# Fitting a nanobody to UPF0102 protein CMK05_11400

The surface this nanobody covers on its target, the Hyphomonadaceae UPF0102 protein CMK05_11400, spans a helical stretch, a strand and a loop near the C-terminus.

Target sequence: MPRGARQKAEAAGRFAEHYAEFILFLKGYRTLGRREKLPSGELDLVCRKGDLIVIVEVKKRKTFELGAEAVPASSWQRIGRAADLYLARGSGQYYNSDRRYDLFIVLPGLRFCHIHDAWRPDFPLTHG

Starting nanobody: QVQLQESGGGLVQPGGSLRLSCAASGFTFKIANMYWVRQAPEKGLEWVSTISLLGSNIYYKDSVKGRFTVSRDNAKNTLYLQMNSLKPEDAAQYYCAARKLGEDGSRLYRGQGTQVTVSS

Predicted starting complex, target first:
Amino acid sequence: MPRGARQKAEAAGRFAEHYAEFILFLKGYRTLGRREKLPSGELDLVCRKGDLIVIVEVKKRKTFELGAEAVPASSWQRIGRAADLYLARGSGQYYNSDRRYDLFIVLPGLRFCHIHDAWRPDFPLTHG
Amino acid sequence: QVQLQESGGGLVQPGGSLRLSCAASGFTFKIANMYWVRQAPEKGLEWVSTISLLGSNIYYKDSVKGRFTVSRDNAKNTLYLQMNSLKPEDAAQYYCAARKLGEDGSRLYRGQGTQVTVSS
């Protein structure tokens, strides 16, 4: 990737994360952490809504489908491990809270899709 | 009303093949992650395979890797499972399942199933 394209992609990623955080705030989420670096990986956004902890991965893509495909299982597994470590640090008050892993897709024209429960760390089917 | 209708099960000898189909309606198929799961008598549900919206992410239970192939046709709202080299331990009721992606949280829908029997 050319140097200028890499810098532009990094800036676009930072903008997408700020945009996602803003939209999530309007939806009643509160940010606990952003761009948190852990040994197993980086967490884009760590939020809460009431008693629920929501780990939000942010992707900027041309279409919903490309965004929804952007995070393979191996990446989600690293995110899950990073979330465990993040929530265990500090006071630990959220470590045993219910969790959800969401995907926030930023689309052209400042459109977005916020996908709830995009990944589960256990067996992929839970019967409800 | 979400509906998932499986078909293509039957009786087959060990080493044989079957192709399962799952016809989907009542939701936007192309925005759902799709799954095959199975249940043998007196056992719990067992995950078999996952295929993402566009098929970019495909996963198999280790015991079926290389023998089973999952695919989807979003134009026909249909999920498939090609099962080759079938073994007696593959005998089960096979269910199609869908996780619809959306802002209202995760919901799993499951069909009625189709029976796969493997006997010598």

Every structure and binding outcome here comes from prediction, and none from measurement. Residues are numbered sequentially along each chain, without an antibody scheme. Each step makes replacements in the template, the best binder so far.

## CDR2 at the helical stretch, with CDR3 alongside

Take Gly55 to Asp in CDR2 with Ser106 to Tyr in CDR3. The glycine only grazes target Glu69, and the serine grazes target His116, Asp117 and Arg120. Does the pair raise binding?

It doesn't; it lowers predicted binding. The variant has no reliable pose, so contacts cannot explain the loss, and neither replacement can be singled out.

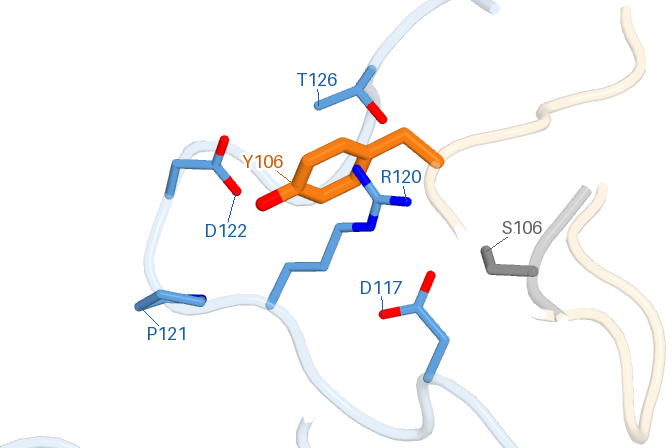
Ser106 to Tyr, overlaid on the template's pose, with the old side chain gray, the new one orange and target residues, including Asp117, Arg120 and Asp122, blue. The close-ups each come from a single predicted structure, whose polar contacts are dashed; the text counts only contacts that most of the models share.

Binder Leu54 rests against target Glu65 and Glu69, and its backbone hydrogen-bonds to the latter. What's the verdict on Leu54 to Phe?

Unfavorable, with weaker predicted binding. The binder's placement becomes uncertain, so crowding by the rigid ring is only a guess.

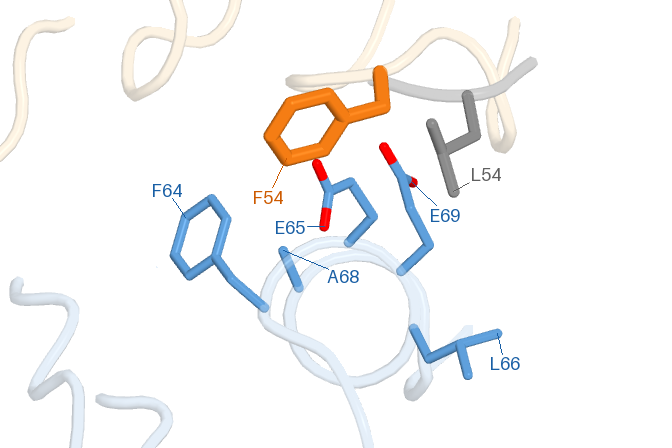
Leu54 to Phe beside target Glu65, Leu66 and Glu69.

Binder Asn57 hydrogen-bonds to the backbone of target Glu69 and lies against Pro72, while binder Leu101 brushes target Phe64, Ala68 and Ile115. What happens with Asn57 to Tyr plus Leu101 to Ile?

Predicted binding gets weaker. No dependable structure shows whether the added ring or the shifted branch is responsible.

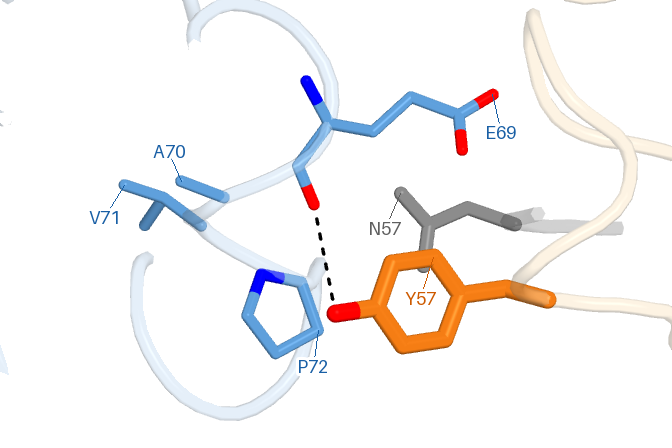
Asn57 to Tyr near target Glu69, Val71 and Pro72.

Binder Gly55 sits at the fringe of target Glu69. Can you say whether Gly55 to Lys raises binding?

It doesn't; computed binding falls, and the pose is unresolved. Variants with either charge here have now lost, which suggests that the turn needs glycine's small size or backbone freedom.

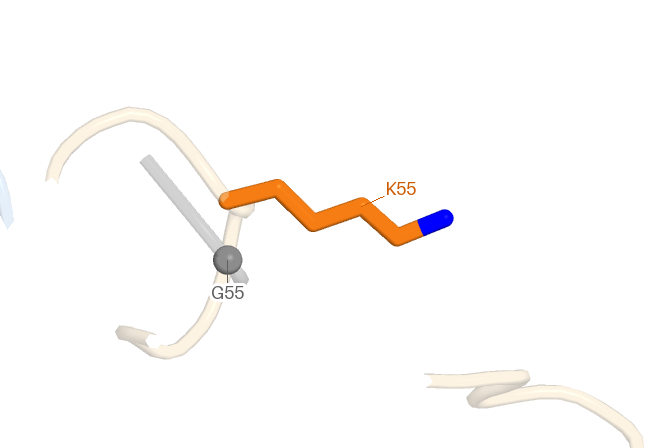
Gly55 to Lys, with no target residue close enough to draw.

Binder Leu101 makes only glancing contact with target Phe64, Ala68 and Ile115. What's the verdict on Leu101 to Tyr?

Unfavorable: modelled binding weakens. No trustworthy pose emerges, though a large ring with a polar tip may suit this nonpolar patch poorly.

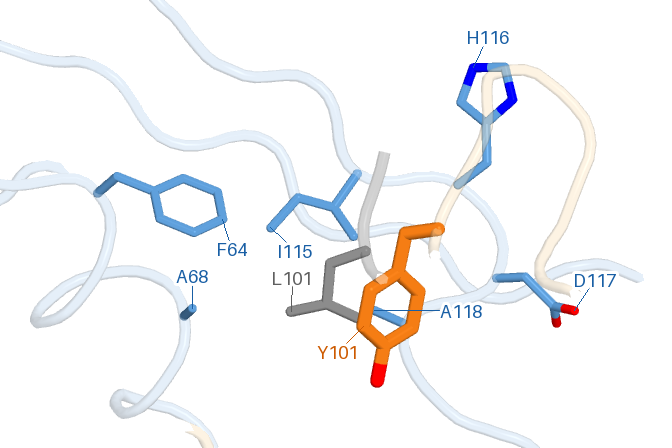
Leu101 to Tyr, overlaid on the template's pose near target Phe64, Ala68 and Ile115.

The backbone of binder Leu53 hydrogen-bonds to target Glu69. What happens if we go with Leu53 to Tyr?

Binding is predicted to weaken, so the starting design remains the template. Extra bulk might displace CDR2, but the variant cannot be placed well enough to tell.

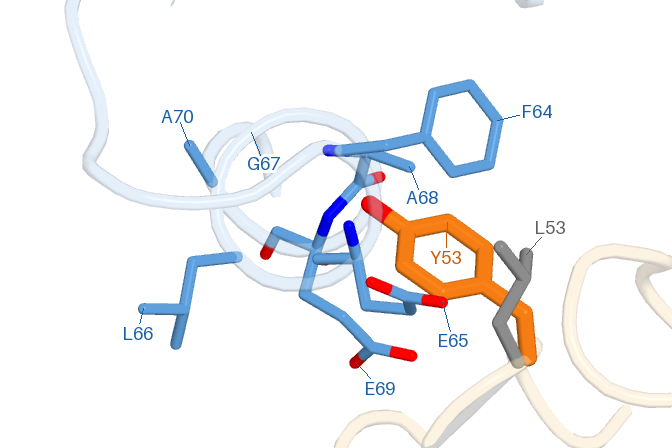
Leu53 to Tyr, overlaid on the template's pose near target Phe64, Glu65, Ala68 and Glu69.

## The flanks at target Glu65 and Arg120

In CDR1, Ile31 leans on target Phe64. Does Ile31 to Arg raise binding?

It does, by a large predicted margin, and Arg31 enters the template. It keeps the Phe64 contact and adds a salt bridge to target Glu65, although binder Tyr35 leaves target Pro124. Arginine probably suits this spot because its hydrocarbon stem can cover the ring while its charged tip reaches the acid.

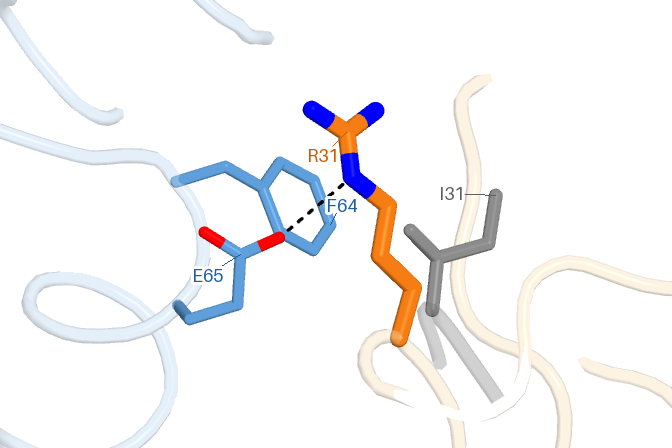
Ile31 to Arg beside target Phe64 and Glu65.

In this template, Leu108 of CDR3 lies against target Phe123 and Leu125. What's the verdict on Leu108 to Asp?

Favorable: predicted binding improves, and Asp108 is carried forward. It forms a salt bridge with target Arg120, and its charge may also ease repulsion between that arginine and binder Arg99. Elsewhere, binder Leu101 reaches target Ala118, while binder Gly102 loses its backbone hydrogen bond to target His116.

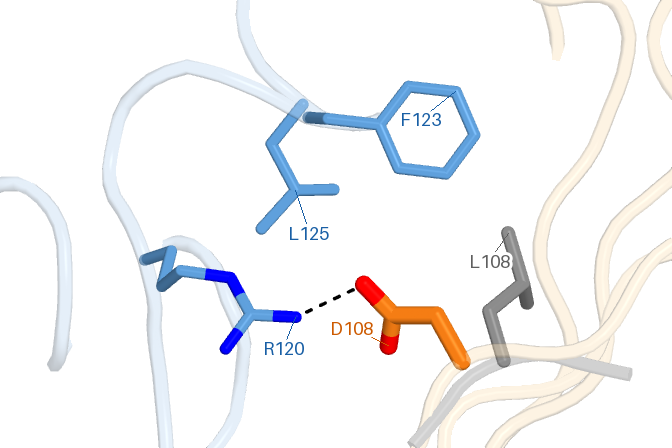
Leu108 to Asp with target Arg120, Phe123 and Leu125.

Binder Arg31 now touches target Phe64 and Glu65, pairing with the latter's charge. What happens with Arg31 to Pro?

Computed binding gets weaker. Proline still meets Phe64, but the salt bridge goes, as does binder Leu101's contact with that ring. Since isoleucine and proline both trail arginine, the charge pair is the likely advantage.

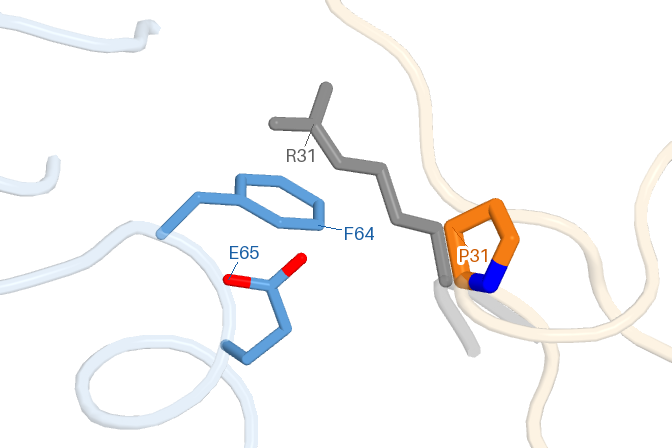
Arg31 to Pro beside target Phe64 and Glu65.

## The target strand and the turn around Glu69

Binder Ser56 touches target Glu69 and hydrogen-bonds to it through both backbone and side chain; binder Glu103 rests on target Cys113. Does Ser56 to Tyr with Glu103 to Asn raise binding?

It does in the prediction, and both join the template. The pose shifts: Tyr56 lies against Glu69 without serine's hydrogen bonds, and Asn103 keeps Cys113 while bonding to the backbone of target His114. Binder Tyr35 gains target Asp122 and Phe123, and binder Val37 gains target Leu125. The strand bond and closer seating on the loop may both help, but neither replacement earns the credit alone.

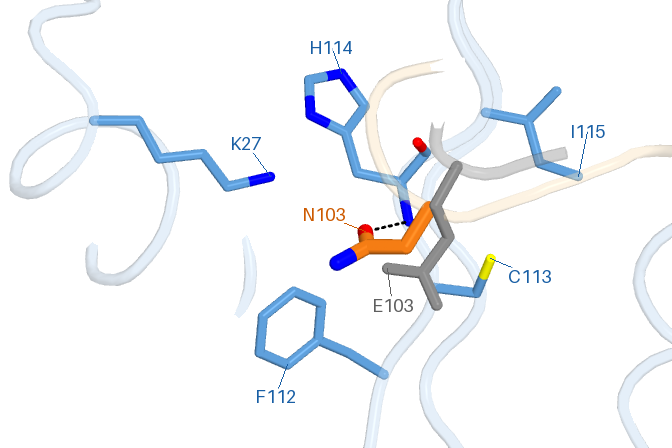
Glu103 to Asn near target Lys27, Cys113 and His114.

Binder Leu101 now nestles against target Phe64 and Ile115. What's the verdict on Leu101 to Tyr in this setting?

Unfavorable, with far weaker predicted binding. Tyrosine touches the same partners, but the binder moves. Its Tyr35 and Trp47 leave target Asp122, and its Thr50 loses a hydrogen bond to target Pro121, although its Asp108 regains the bridge to target Arg120. The larger ring plausibly levers the binder out of position.

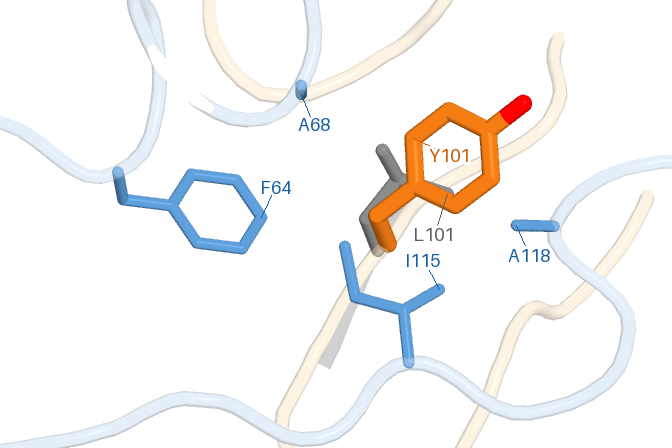
Leu101 to Tyr among target Phe64, Ala68, Ile115 and Ala118.

Binder Gly55 now bonds to target Glu69 through its backbone, and binder Tyr109 just skims target Phe123. What happens with Gly55 to Met plus Tyr109 to Asp?

Modelled binding gets much weaker. Met55 keeps the backbone bond, while Asp109 finds no lasting partner. Binder Ala97 leaves target Phe123, and binder Asp104 loses its hydrogen bond to target His116. A preference for glycine fits again, but removing the tyrosine could matter as much.

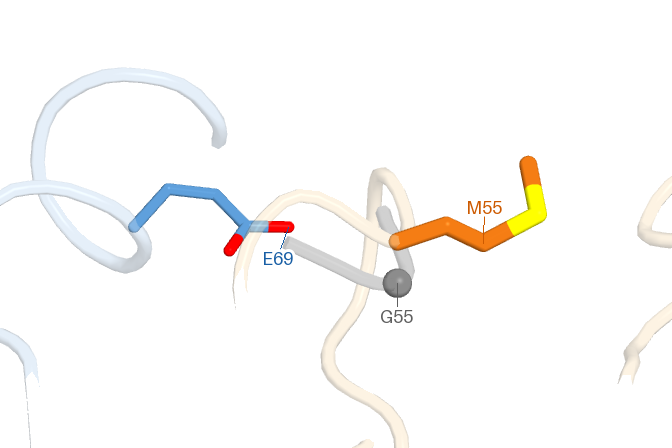
Gly55 to Met beside target Glu69.

## The helical face from target Phe64 to Pro72

Binder Asn57 now hydrogen-bonds to both the backbone and side chain of target Glu69, and touches Pro72. Can you say whether Asn57 to Tyr alone raises binding?

It doesn't; predicted binding drops sharply. Tyrosine contacts both residues and keeps the bond to the backbone, but loses the one to the side chain. Binder Tyr35, Leu45 and Trp47 also lose contacts with the target loop. A ring apparently cannot substitute for the compact amide.

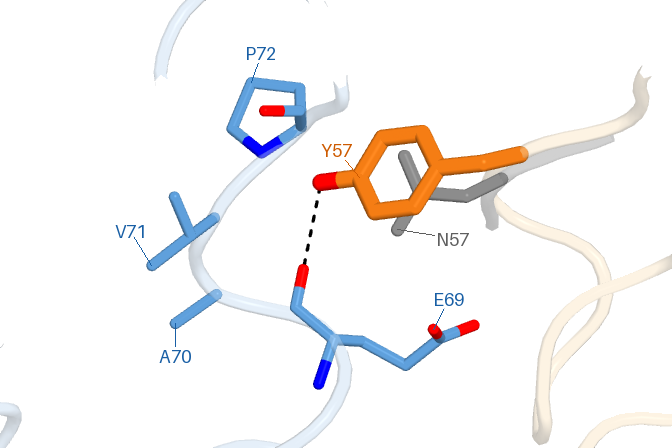
Asn57 to Tyr with target Glu69, Ala70, Val71 and Pro72.

Binder Arg31 covers target Phe64 and pairs with Glu65, while binder Asn57 holds target Glu69 and Pro72. What's the verdict on Arg31 to Asn with Asn57 to Gln?

Unfavorable: computed binding weakens. Asn31 keeps only Phe64, though binder Lys30 takes over the salt bridge. Gln57 retains Pro72 and bonds to the target backbone at Glu69 and Val71, but misses the Glu69 side chain. Either replacement could account for the decline.

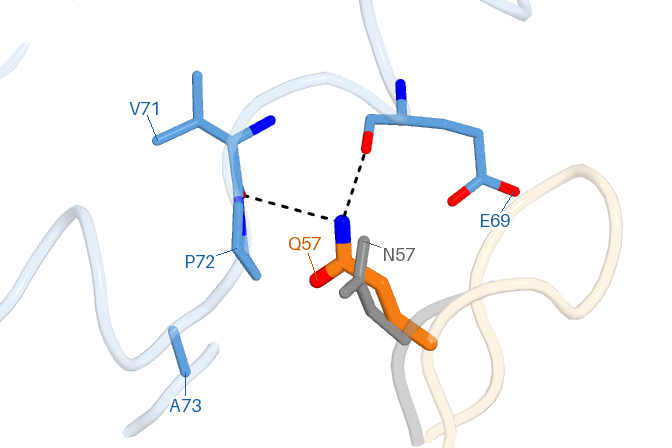
Asn57 to Gln near target Glu69, Val71, Pro72 and Ala73.

Binder Tyr56 lies on target Glu69, next to the hydrogen bonds from binder Asn57. What happens with Tyr56 to Lys and Asn57 to Ser?

Predicted binding gets far weaker. Lys56 touches Glu69 and bonds to it through the backbone, without a salt bridge, while Ser57 hardly reaches the target. The pose shifts, and binder Val37 and Leu45 leave target Leu125. Serine may be too short, though its effect is not isolated.

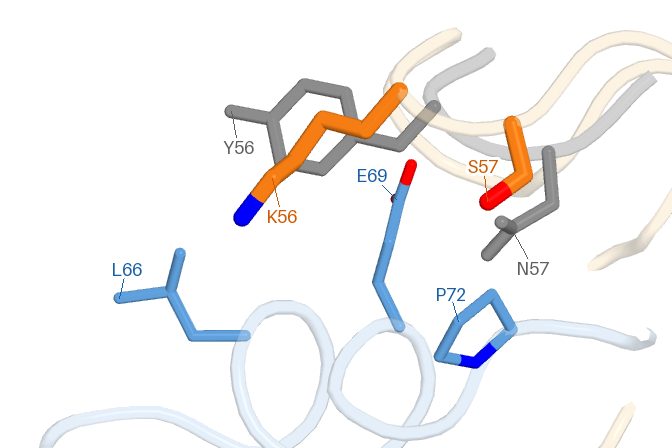
Tyr56 to Lys and Asn57 to Ser with target Leu66, Glu69 and Pro72.

Binder Leu53 now fits against target Phe64, Glu65 and Ala68, with its backbone bonded to Glu69. Does Leu53 to Phe raise binding?

It doesn't; modelled binding falls steeply, leaving no credible pose to inspect. Tyrosine also loses here, so the space may be too tight for an aromatic ring.

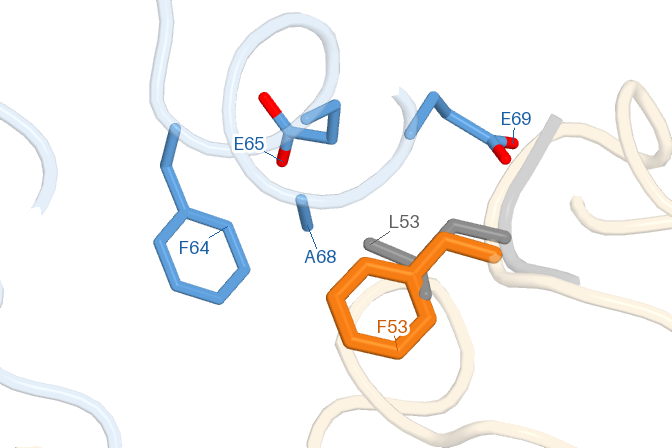
Leu53 to Phe among target Phe64, Glu65, Ala68 and Glu69.

Binder Asn57 supplies hydrogen bonds to target Glu69 and contact with Pro72. What's the verdict on Asn57 to Met?

Unfavorable, with weaker predicted binding. Methionine touches both residues but makes neither hydrogen bond. Every alternative here with a usable pose lacks the bond to the Glu69 side chain, suggesting that asparagine's length and polarity both count.

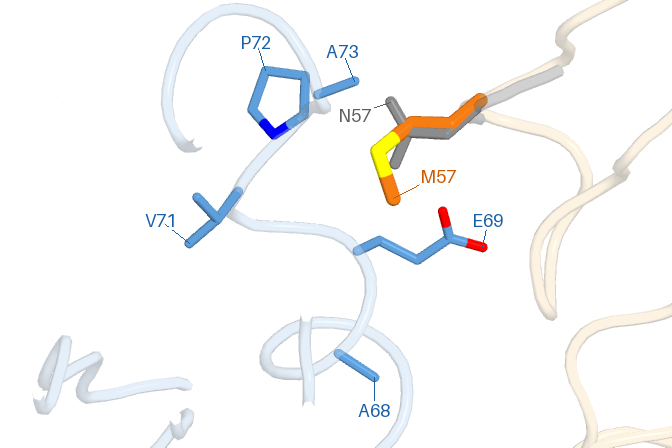
Asn57 to Met near target Glu69, Val71 and Pro72.

Binder Tyr56 covers target Glu69, and binder Leu101 meets target Phe64 and Ile115. What happens with Tyr56 to Gly plus Leu101 to Phe?

Binding is predicted to weaken. Gly56 trades side-chain contact for a backbone bond to Glu69, while Phe101 keeps leucine's partners and adds target Ala118. Binder Tyr35, Leu45 and Trp47 lose contacts with the target loop, which may outweigh those gains; the two replacements cannot be judged separately.

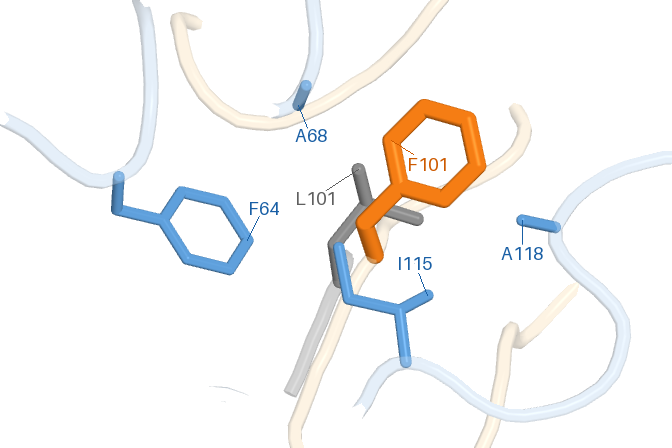
Leu101 to Phe among target Phe64, Ala68, Ile115 and Ala118.

## The whole interface

The best design carries Ile31 to Arg, Ser56 to Tyr, Glu103 to Asn and Leu108 to Asp. It has a confidently modelled interface and is predicted to bind far better than the start.

Its sequence: QVQLQESGGGLVQPGGSLRLSCAASGFTFKRANMYWVRQAPEKGLEWVSTISLLGYNIYYKDSVKGRFTVSRDNAKNTLYLQMNSLKPEDAAQYYCAARKLGNDGSRDYRGQGTQVTVSS

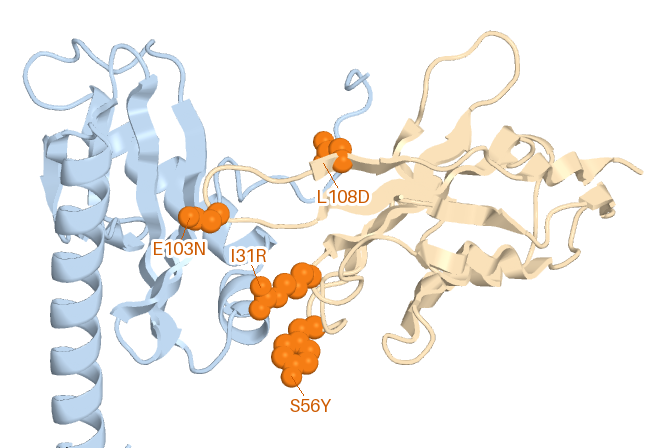
The final complex, with the target pale blue, the binder pale orange and side chains that differ from the start as orange spheres.

On the helical face, the predictions favor a long, positive side chain at binder position 31, covering target Phe64 and pairing with Glu65. They favor surrounding target Glu69 with hydrogen bonds from CDR2, keeping leucines at 53 and 54, glycine at 55 and asparagine at 57. Binder Tyr56 and Asn103, which bonds to the target strand, are supported as a pair.

At the target loop, they favor aspartate over leucine at binder position 108, although its bridge to target Arg120 is absent from the final pose. Binder Tyr35, Val37, Leu45 and Trp47 provide aromatic and aliphatic cover for target Asp122, Phe123 and Leu125, and variants with weaker predicted binding often lose part of it. The predictions argue against aromatic rings at binder positions 53, 54, 57 and 101, even where the ring preserves the local packing.